# Side-chain preferences of a nanobody designed against Blautia LexA

The target was the LexA repressor from Blautia.

Target sequence: MKTEPTKRQMDVYNFIVAYITKNMYSPSVRDICKAIGINSTSAVWVHLEALKRWGLIDYQPAQTRSIVLKGYKLVKE

Starting nanobody (both chains numbered sequentially): QVQLVESGGGLVQAGGSLRLSCAASGATLDWYFFTWFRQAPGKEREFVAAVNEKHHGITYLPSVKGRFTISRDNAKNTVYLQMSSLKPEDTAVYYCGGIVIRSTGKGGANIYWGQGTQVTVSS

Folding the sequences together gives this model.
Amino acid sequence: MKTEPTKRQMDVYNFIVAYITKNMYSPSVRDICKAIGINSTSAVWVHLEALKRWGLIDYQPAQTRSIVLKGYKLVKE
Amino acid sequence: QVQLVESGGGLVQAGGSLRLSCAASGATLDWYFFTWFRQAPGKEREFVAAVNEKHHGITYLPSVKGRFTISRDNAKNTVYLQMSSLKPEDTAVYYCGGIVIRSTGKGGANIYWGQGTQVTVSS
Repeated sequence: MKTEPTKRQMDVYNFIVAYITKNMYSPSVRDICKAIGINSTSAVWVHLEALKRWGLIDYQPAQTRSIVLKGYKLVKE
Repeated sequence: QVQLVESGGGLVQAGGSLRLSCAASGATLDWYFFTWFRQAPGKEREFVAAVNEKHHGITYLPSVKGRFTISRDNAKNTVYLQMSSLKPEDTAVYYCGGIVIRSTGKGGANIYWGQGTQVTVSS
């Protein structure tokens, strides 16, 4: 029984957090592909769905740049 | 007043090493997340590495994995980026960023960024 996200799921999540922290908006799926070294957008979608099930993010599949972080709101100083 | 201050940049020959430091001044705060980005002249800013203290995870850009190591000293509120086997394409200004979750429990997470430190790798 898994008690935590996989390493690849955490890699995607950590990049999402870093990207939003730097840019104050969501990365696209293609941004994730480039940064994590994943050649398939289908694989990224699988990871995003897993992160949503973990309660770490939410997103709208039909909207680009729709990823939000769950559990806290980022405030620039 | 919380500030992040990067240091340790400089000029190094290809194949060399540098250790960047990112010190959080004025902090009695619990840092949740640290990240490094870099930007070379005329290029977009690029994610390099992150450490997530809440979920105990470290993530690297594939092209630096195995050469760069991010680490943190909680007692000193300092994050390090140990860079080895440096290449000319690693030349950039390196920026440290961090996130603090406020202990008051009202859901805010404050973002801080440093001013950057220059790393130049000559061939």

All structures and binding effects described here, however plausible, were computed and not measured.

## Round 1. H55M and I58R

The CDR2 swaps H55M and I58R were together predicted to be neutral for binding. Binder H55 had rested against target M10, and methionine extended that contact to P5, Y13 and L56 without evident benefit. Binder position 58 kept its hydrogen bond to target K7, which was made through the backbone and so needed no particular side chain. The starting design remained the reference, the best design so far.

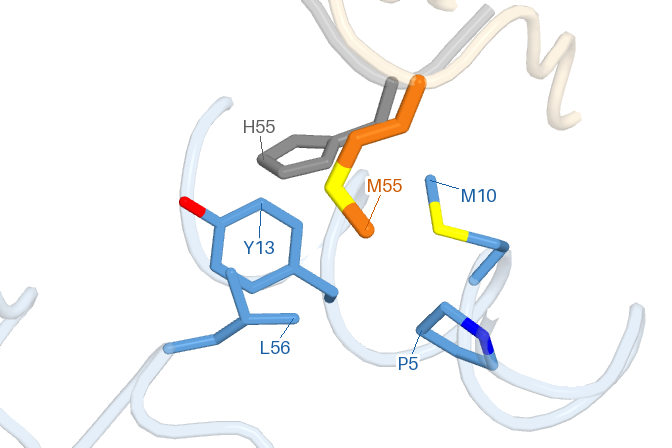
H55M beside target P5, M10, Y13 and L56, with the old side chain gray, the new one orange and target residues blue. Dashes in these pictures mark polar contacts in a single prediction; the text counts only contacts that most of the models share.

## Round 2. N52S

The predicted effect of N52S on binding was severely detrimental. In CDR2, binder N52 had formed a hydrogen bond with N14 on a target helix, whereas the serine variant could not be placed reliably on the target. Serine is also polar, but it is shorter and lacks the amide, so it may have been unable to reach the same partner. The swap was discarded.

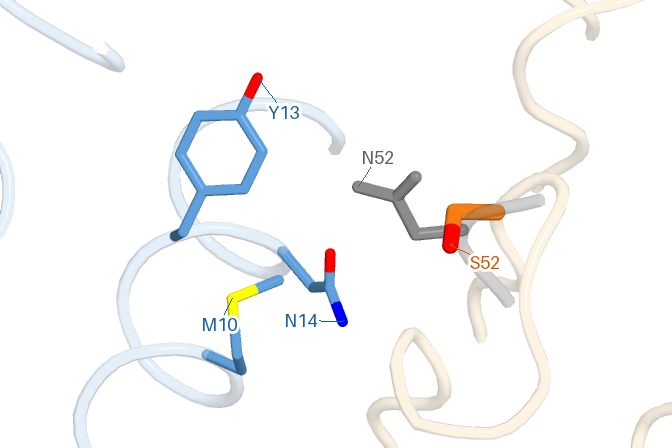
N52S with target M10, Y13 and N14.

## Round 3. Y32L and F33I

Carrying Y32L and F33I in CDR1, the modelled complex appeared far less stable than the reference. Binder L32 still touched target Y72 but lost the hydrogen bond that tyrosine had made. Binder F33 had covered target N14, V17 and A18, of which isoleucine reached only V17. Either loss could have mattered, and neither swap was kept.

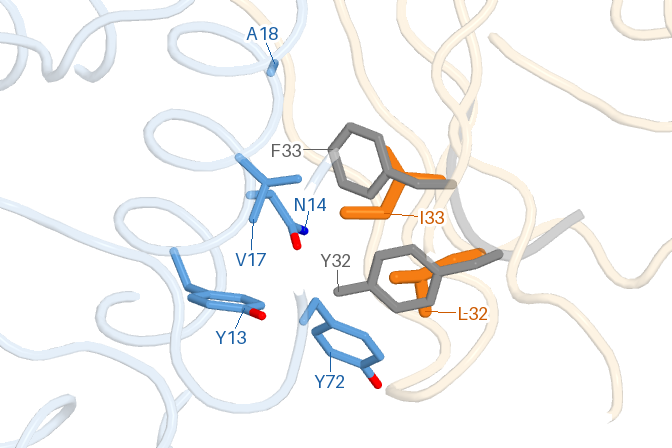
F33I and Y32L with target Y13, N14, V17, A18 and Y72.

## Round 4. F33Q and I111V

With the reference as the baseline, F33Q and I111V sharply lowered predicted affinity. No dependable binding arrangement emerged. Glutamine put a polar amide where the binder's ring had lain on the target helix, while valine shortened a CDR3 side chain that had nestled against target T21, M24 and L74. Both plausibly reduced nonpolar contact, though their shares could not be separated. The pair was dropped.

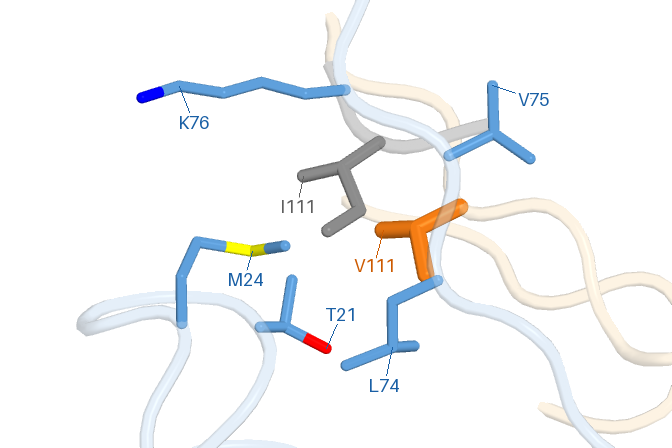
I111V with target T21, M24, L74, V75 and K76.

## Round 5. N110L and I111L

When N110L and I111L were introduced into CDR3, predicted binding declined. Binder L110 settled against target V75, which asparagine had only grazed. Binder L111 retained the backbone hydrogen bond to V75 and the contact with T21, but exchanged M24 and L74 for K76. Leaving those hydrophobic partners may have cost more than L110 gained, which would suggest that the branching of isoleucine mattered. The reference was unchanged.

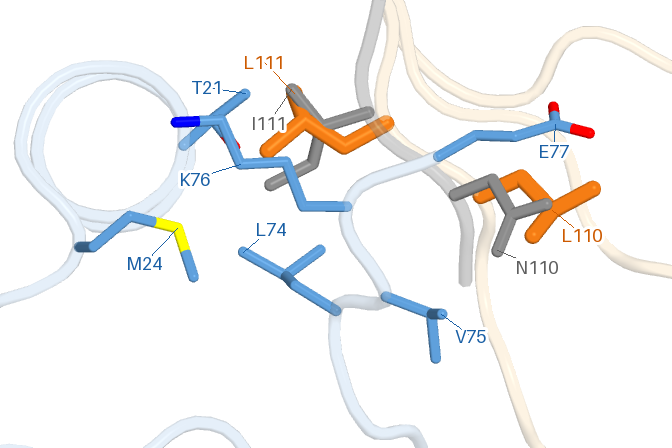
I111L and N110L with target T21, M24, L74, V75, K76 and E77.

## Round 6. I58T

I58T was predicted to be neutral for binding. Like isoleucine and arginine before it, threonine at this CDR2 position left the binder's backbone hydrogen bond to target K7 intact. The side chain seemed to contribute little, and I58 was retained.

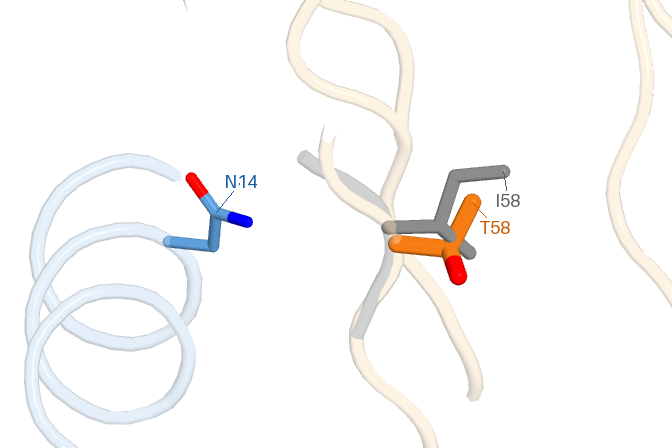
I58T with target N14.

## Round 7. F33K and I99V

The computed effect of F33K and I99V on binding was strongly detrimental. The variant had no trustworthy position on the target. Lysine brought a charge to the site of the binder's ring, beside nonpolar target V17 and A18, where it would probably be costly to bury. Valine trimmed the CDR3 residue that had touched target T21 and L74. Either swap could have been responsible, and both were rejected.

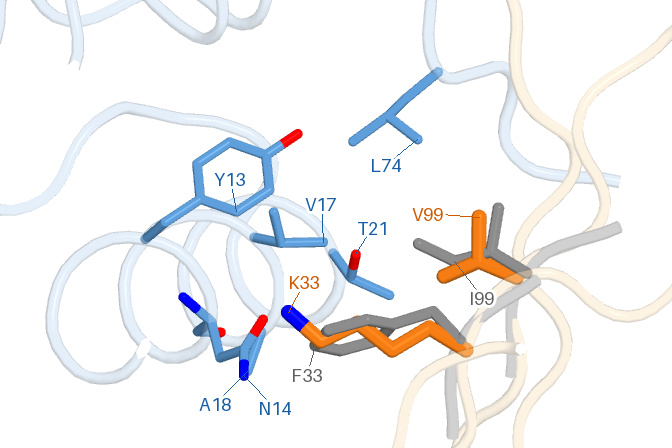
F33K and I99V, overlaid on the earlier design's pose, with target Y13, N14, V17, A18, T21 and L74.

## Round 8. Y32E and I99L

Carrying Y32E and I99L, the modelled complex appeared more stable than the reference. Binder E32 in CDR1 gave up the hydrogen bond to target Y72 and only brushed that residue, while L99 in CDR3 met target T21 and L74 as isoleucine had. These contacts did not explain the gain, and neither swap could be credited alone. The tyrosine was evidently dispensable in this combination, which pointed toward F33I as the likelier problem in round 3. This variant became the reference.

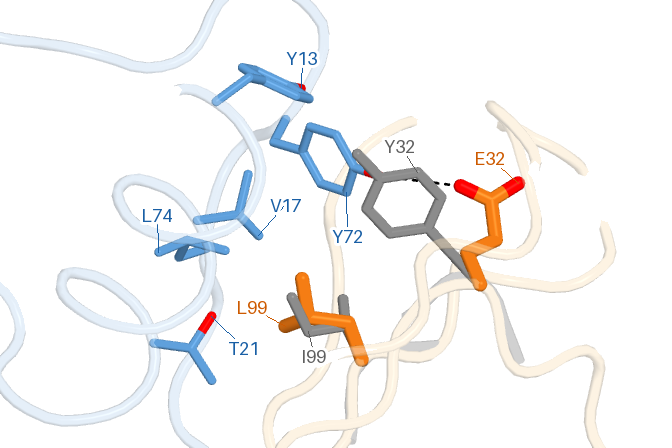
I99L and Y32E with target Y13, V17, T21, Y72 and L74.

## Round 9. I58T

With the new reference as the baseline, I58T left predicted affinity about level. The binder's backbone again bonded to target K7, so the tolerance at this position had survived the swaps in the other loops. Threonine was not adopted.

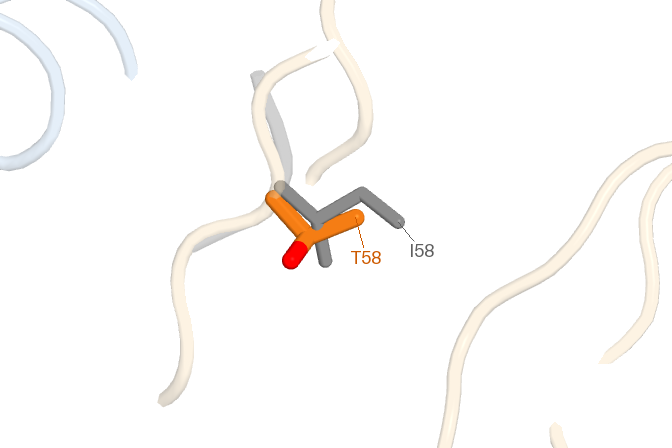
I58T, with no target residue near enough to be drawn.

## Round 10. G108D

When G108D was introduced into CDR3, predicted binding held steady. Binder G108 had made only glancing contact with target K73, whereas aspartate lay against both K73 and V75. An acid beside a lysine might seem attractive, but no salt bridge was seen, and the added contact brought no clear advantage. Glycine stayed in the reference.

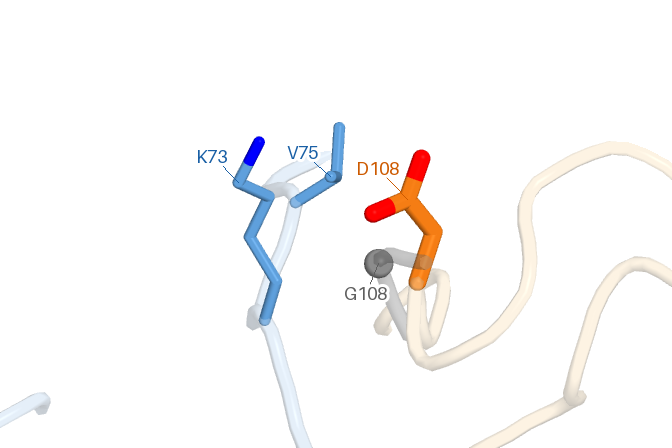
G108D with target K73 and V75.

## Round 11. F33G

F33G was predicted to be highly unfavorable for binding. It removed the CDR1 ring that had covered target N14, V17 and A18, and the binder could no longer be positioned with confidence. Because this swap stood alone, it showed directly that the model depended on F33, probably for its broad nonpolar surface, although glycine may also have loosened the loop. F33 was kept.

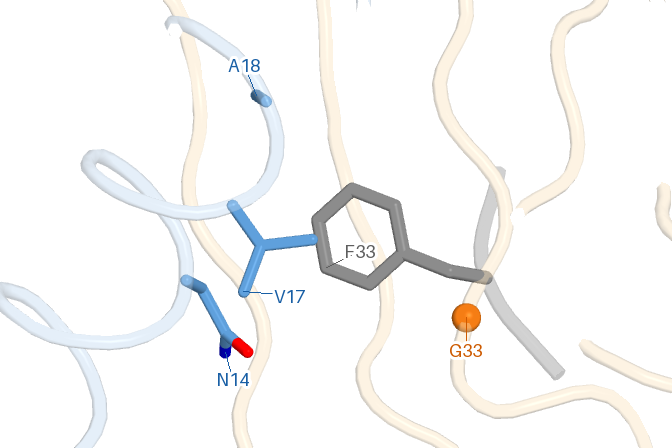
F33G with target N14, V17 and A18.

## Round 12. T59N

The predicted effect of T59N on binding was severely detrimental. In CDR2, binder T59 had sat against target D11 and formed hydrogen bonds with both D11 and N14. With asparagine, no convincing complex was obtained. An amide can make hydrogen bonds too, but it is larger and holds its polar atoms farther out, so this site probably favored the compact geometry of threonine. The swap was rejected.

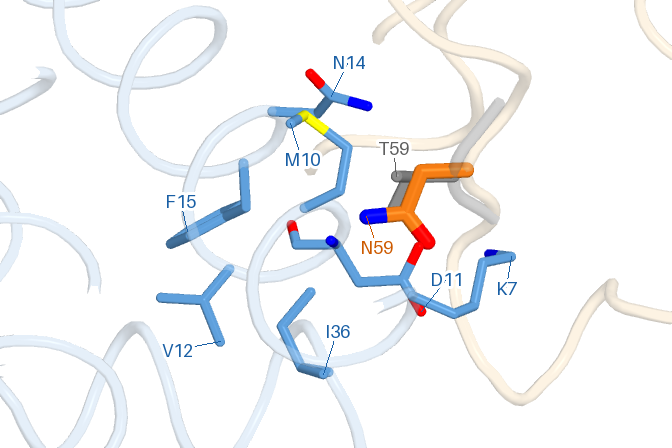
T59N, overlaid on the earlier design's pose, with target K7, M10, D11, V12, N14, F15 and I36.

## Round 13. F33M and G108D

Carrying F33M and G108D, the modelled complex appeared less stable than the reference. Binder M33 reached target N14 and V17 but not A18, and D108 touched V75. Elsewhere, binder L99 lost contact with target T21, while I111 gained a backbone hydrogen bond to target E77. Since G108D alone had been neutral, methionine was the likelier cause, its flexible chain apparently only a partial substitute for the ring. Neither swap was carried forward.

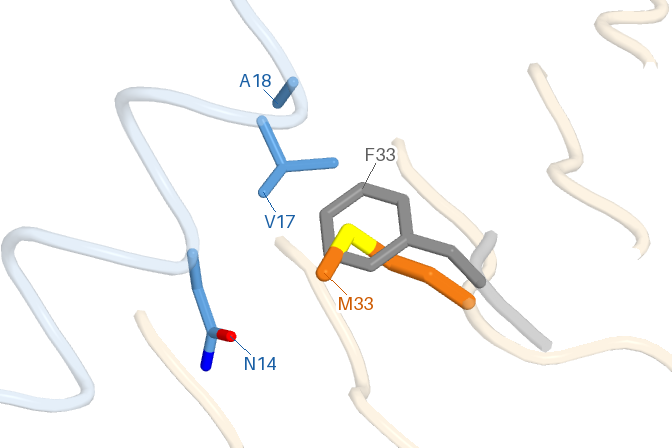
F33M with target N14, V17 and A18.

## Round 14. I58G and G108D

Relative to the reference, I58G and G108D kept predicted affinity near baseline. Even without a side chain, binder position 58 maintained its backbone bond to target K7, and D108 again lay against target V75. Binder T59 gained packing contact with target N14, while framework W113 lost its hydrogen bond to the backbone of target T21. These shifts had no clear net effect, and the reference stood.

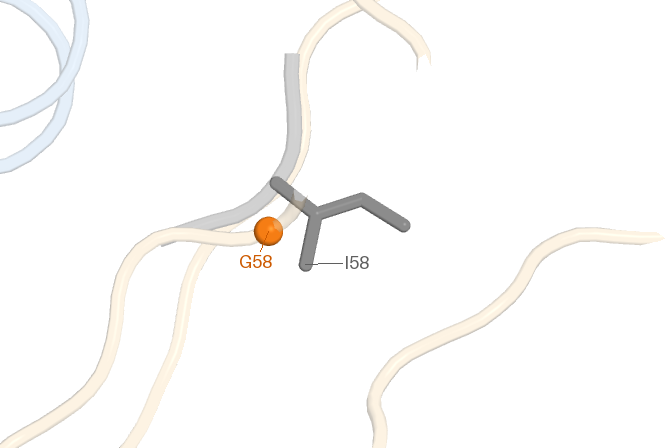
I58G, with no target residue within drawing distance.

## Round 15. G57S

When G57S was introduced into CDR2, predicted binding improved. Binder G57 had scarcely reached target N14, whereas serine formed a hydrogen bond with it and also rested on M10. Serine thus joined binder N52 and T59 around the same target asparagine. This added polar contact probably accounted for the gain, outweighing a lost contact between binder A109 and target Y72. The variant became the reference.

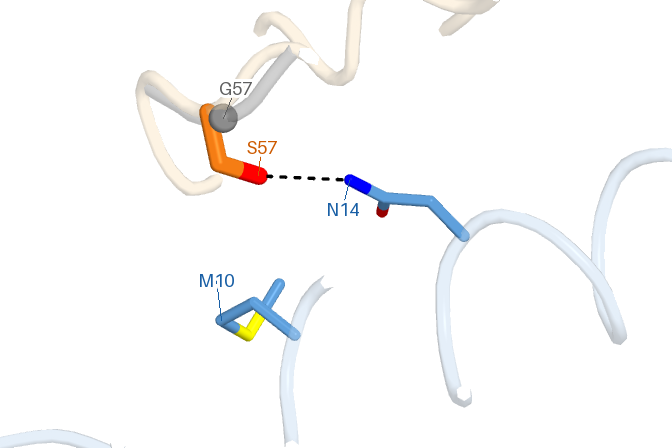
G57S with target M10 and N14.

## Round 16. S57T

S57T was predicted to be neutral for binding. Threonine preserved both the hydrogen bond to target N14 and the contact with M10, suggesting that the shared hydroxyl mattered more than the extra methyl. Farther away, target Y72 gained contact with binder I101 and A109 and lost it with E32, and binder I111 added a backbone bond to target E77. S57 was retained.

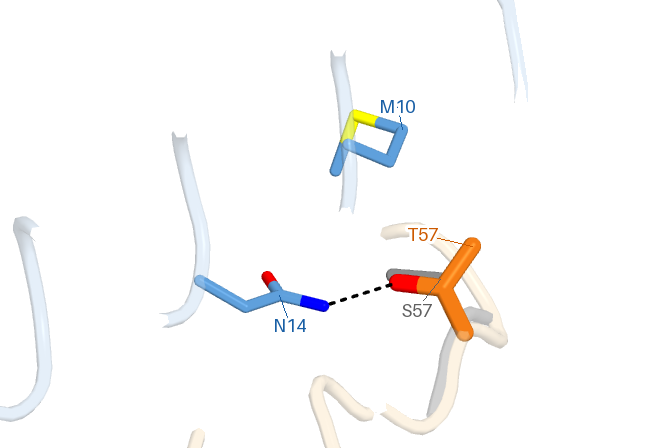
S57T with target M10 and N14.

## Round 17. L99I and R102D

The computed effect of the CDR3 swaps L99I and R102D on binding was neutral. Binder L99 had by now been touching target T21, Y72 and L74, but isoleucine kept only Y72. Binder R102 had leaned on target V75, whereas aspartate made no lasting contact. New contacts, from binder A109 to target Y72 and between the backbones of binder I111 and target E77, may have compensated. The pair was not adopted.

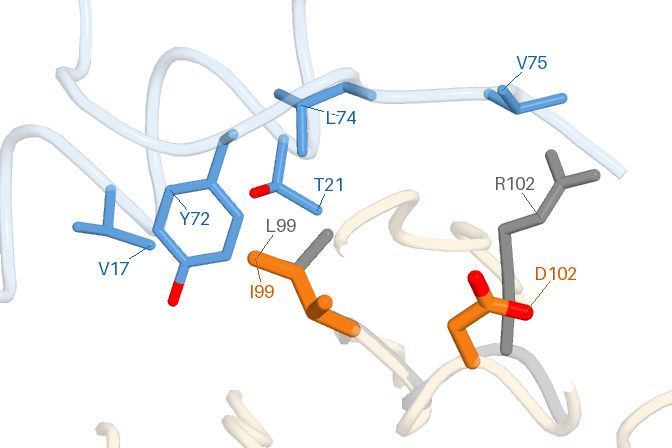
L99I and R102D with target V17, T21, Y72, L74 and V75.

## The final design and the target's preferences

The best design was that of round 15, carrying Y32E, G57S and I99L. It had a confidently modelled interface and was predicted to bind far better than the starting nanobody.

Final sequence: QVQLVESGGGLVQAGGSLRLSCAASGATLDWEFFTWFRQAPGKEREFVAAVNEKHHSITYLPSVKGRFTISRDNAKNTVYLQMSSLKPEDTAVYYCGGLVIRSTGKGGANIYWGQGTQVTVSS

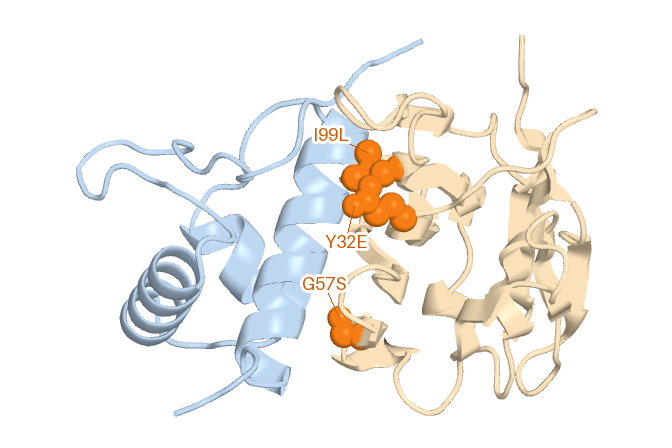
The whole final complex, with the target pale blue, the binder pale orange and side chains differing from the start as orange spheres.

The predictions favored precisely sized polar groups around target D11 and N14: asparagine at binder position 52, threonine at 59, and serine or threonine at 57. On the adjoining helical surface, at target V17 and A18, they favored phenylalanine at binder position 33. Framework F37, F47 and W113 also covered this helix, but were never varied.

Near target T21 and L74, the predictions favored isoleucine at binder position 111 and leucine at 99, the latter introduced together with E32, although isoleucine at 99 was tolerated alongside R102D. Binder A109 and I111 held the target's K73–V75 stretch through backbone hydrogen bonds. Position 58 accepted very different side chains, and extra contact at 55 or 108 brought no evident gain.

The swaps to avoid, on these predictions, were N52S, T59N and replacement of F33, since every variant lacking that ring fared worse. Valine at 99 and valine or leucine at 111 also warranted caution, although each was tested only alongside another swap.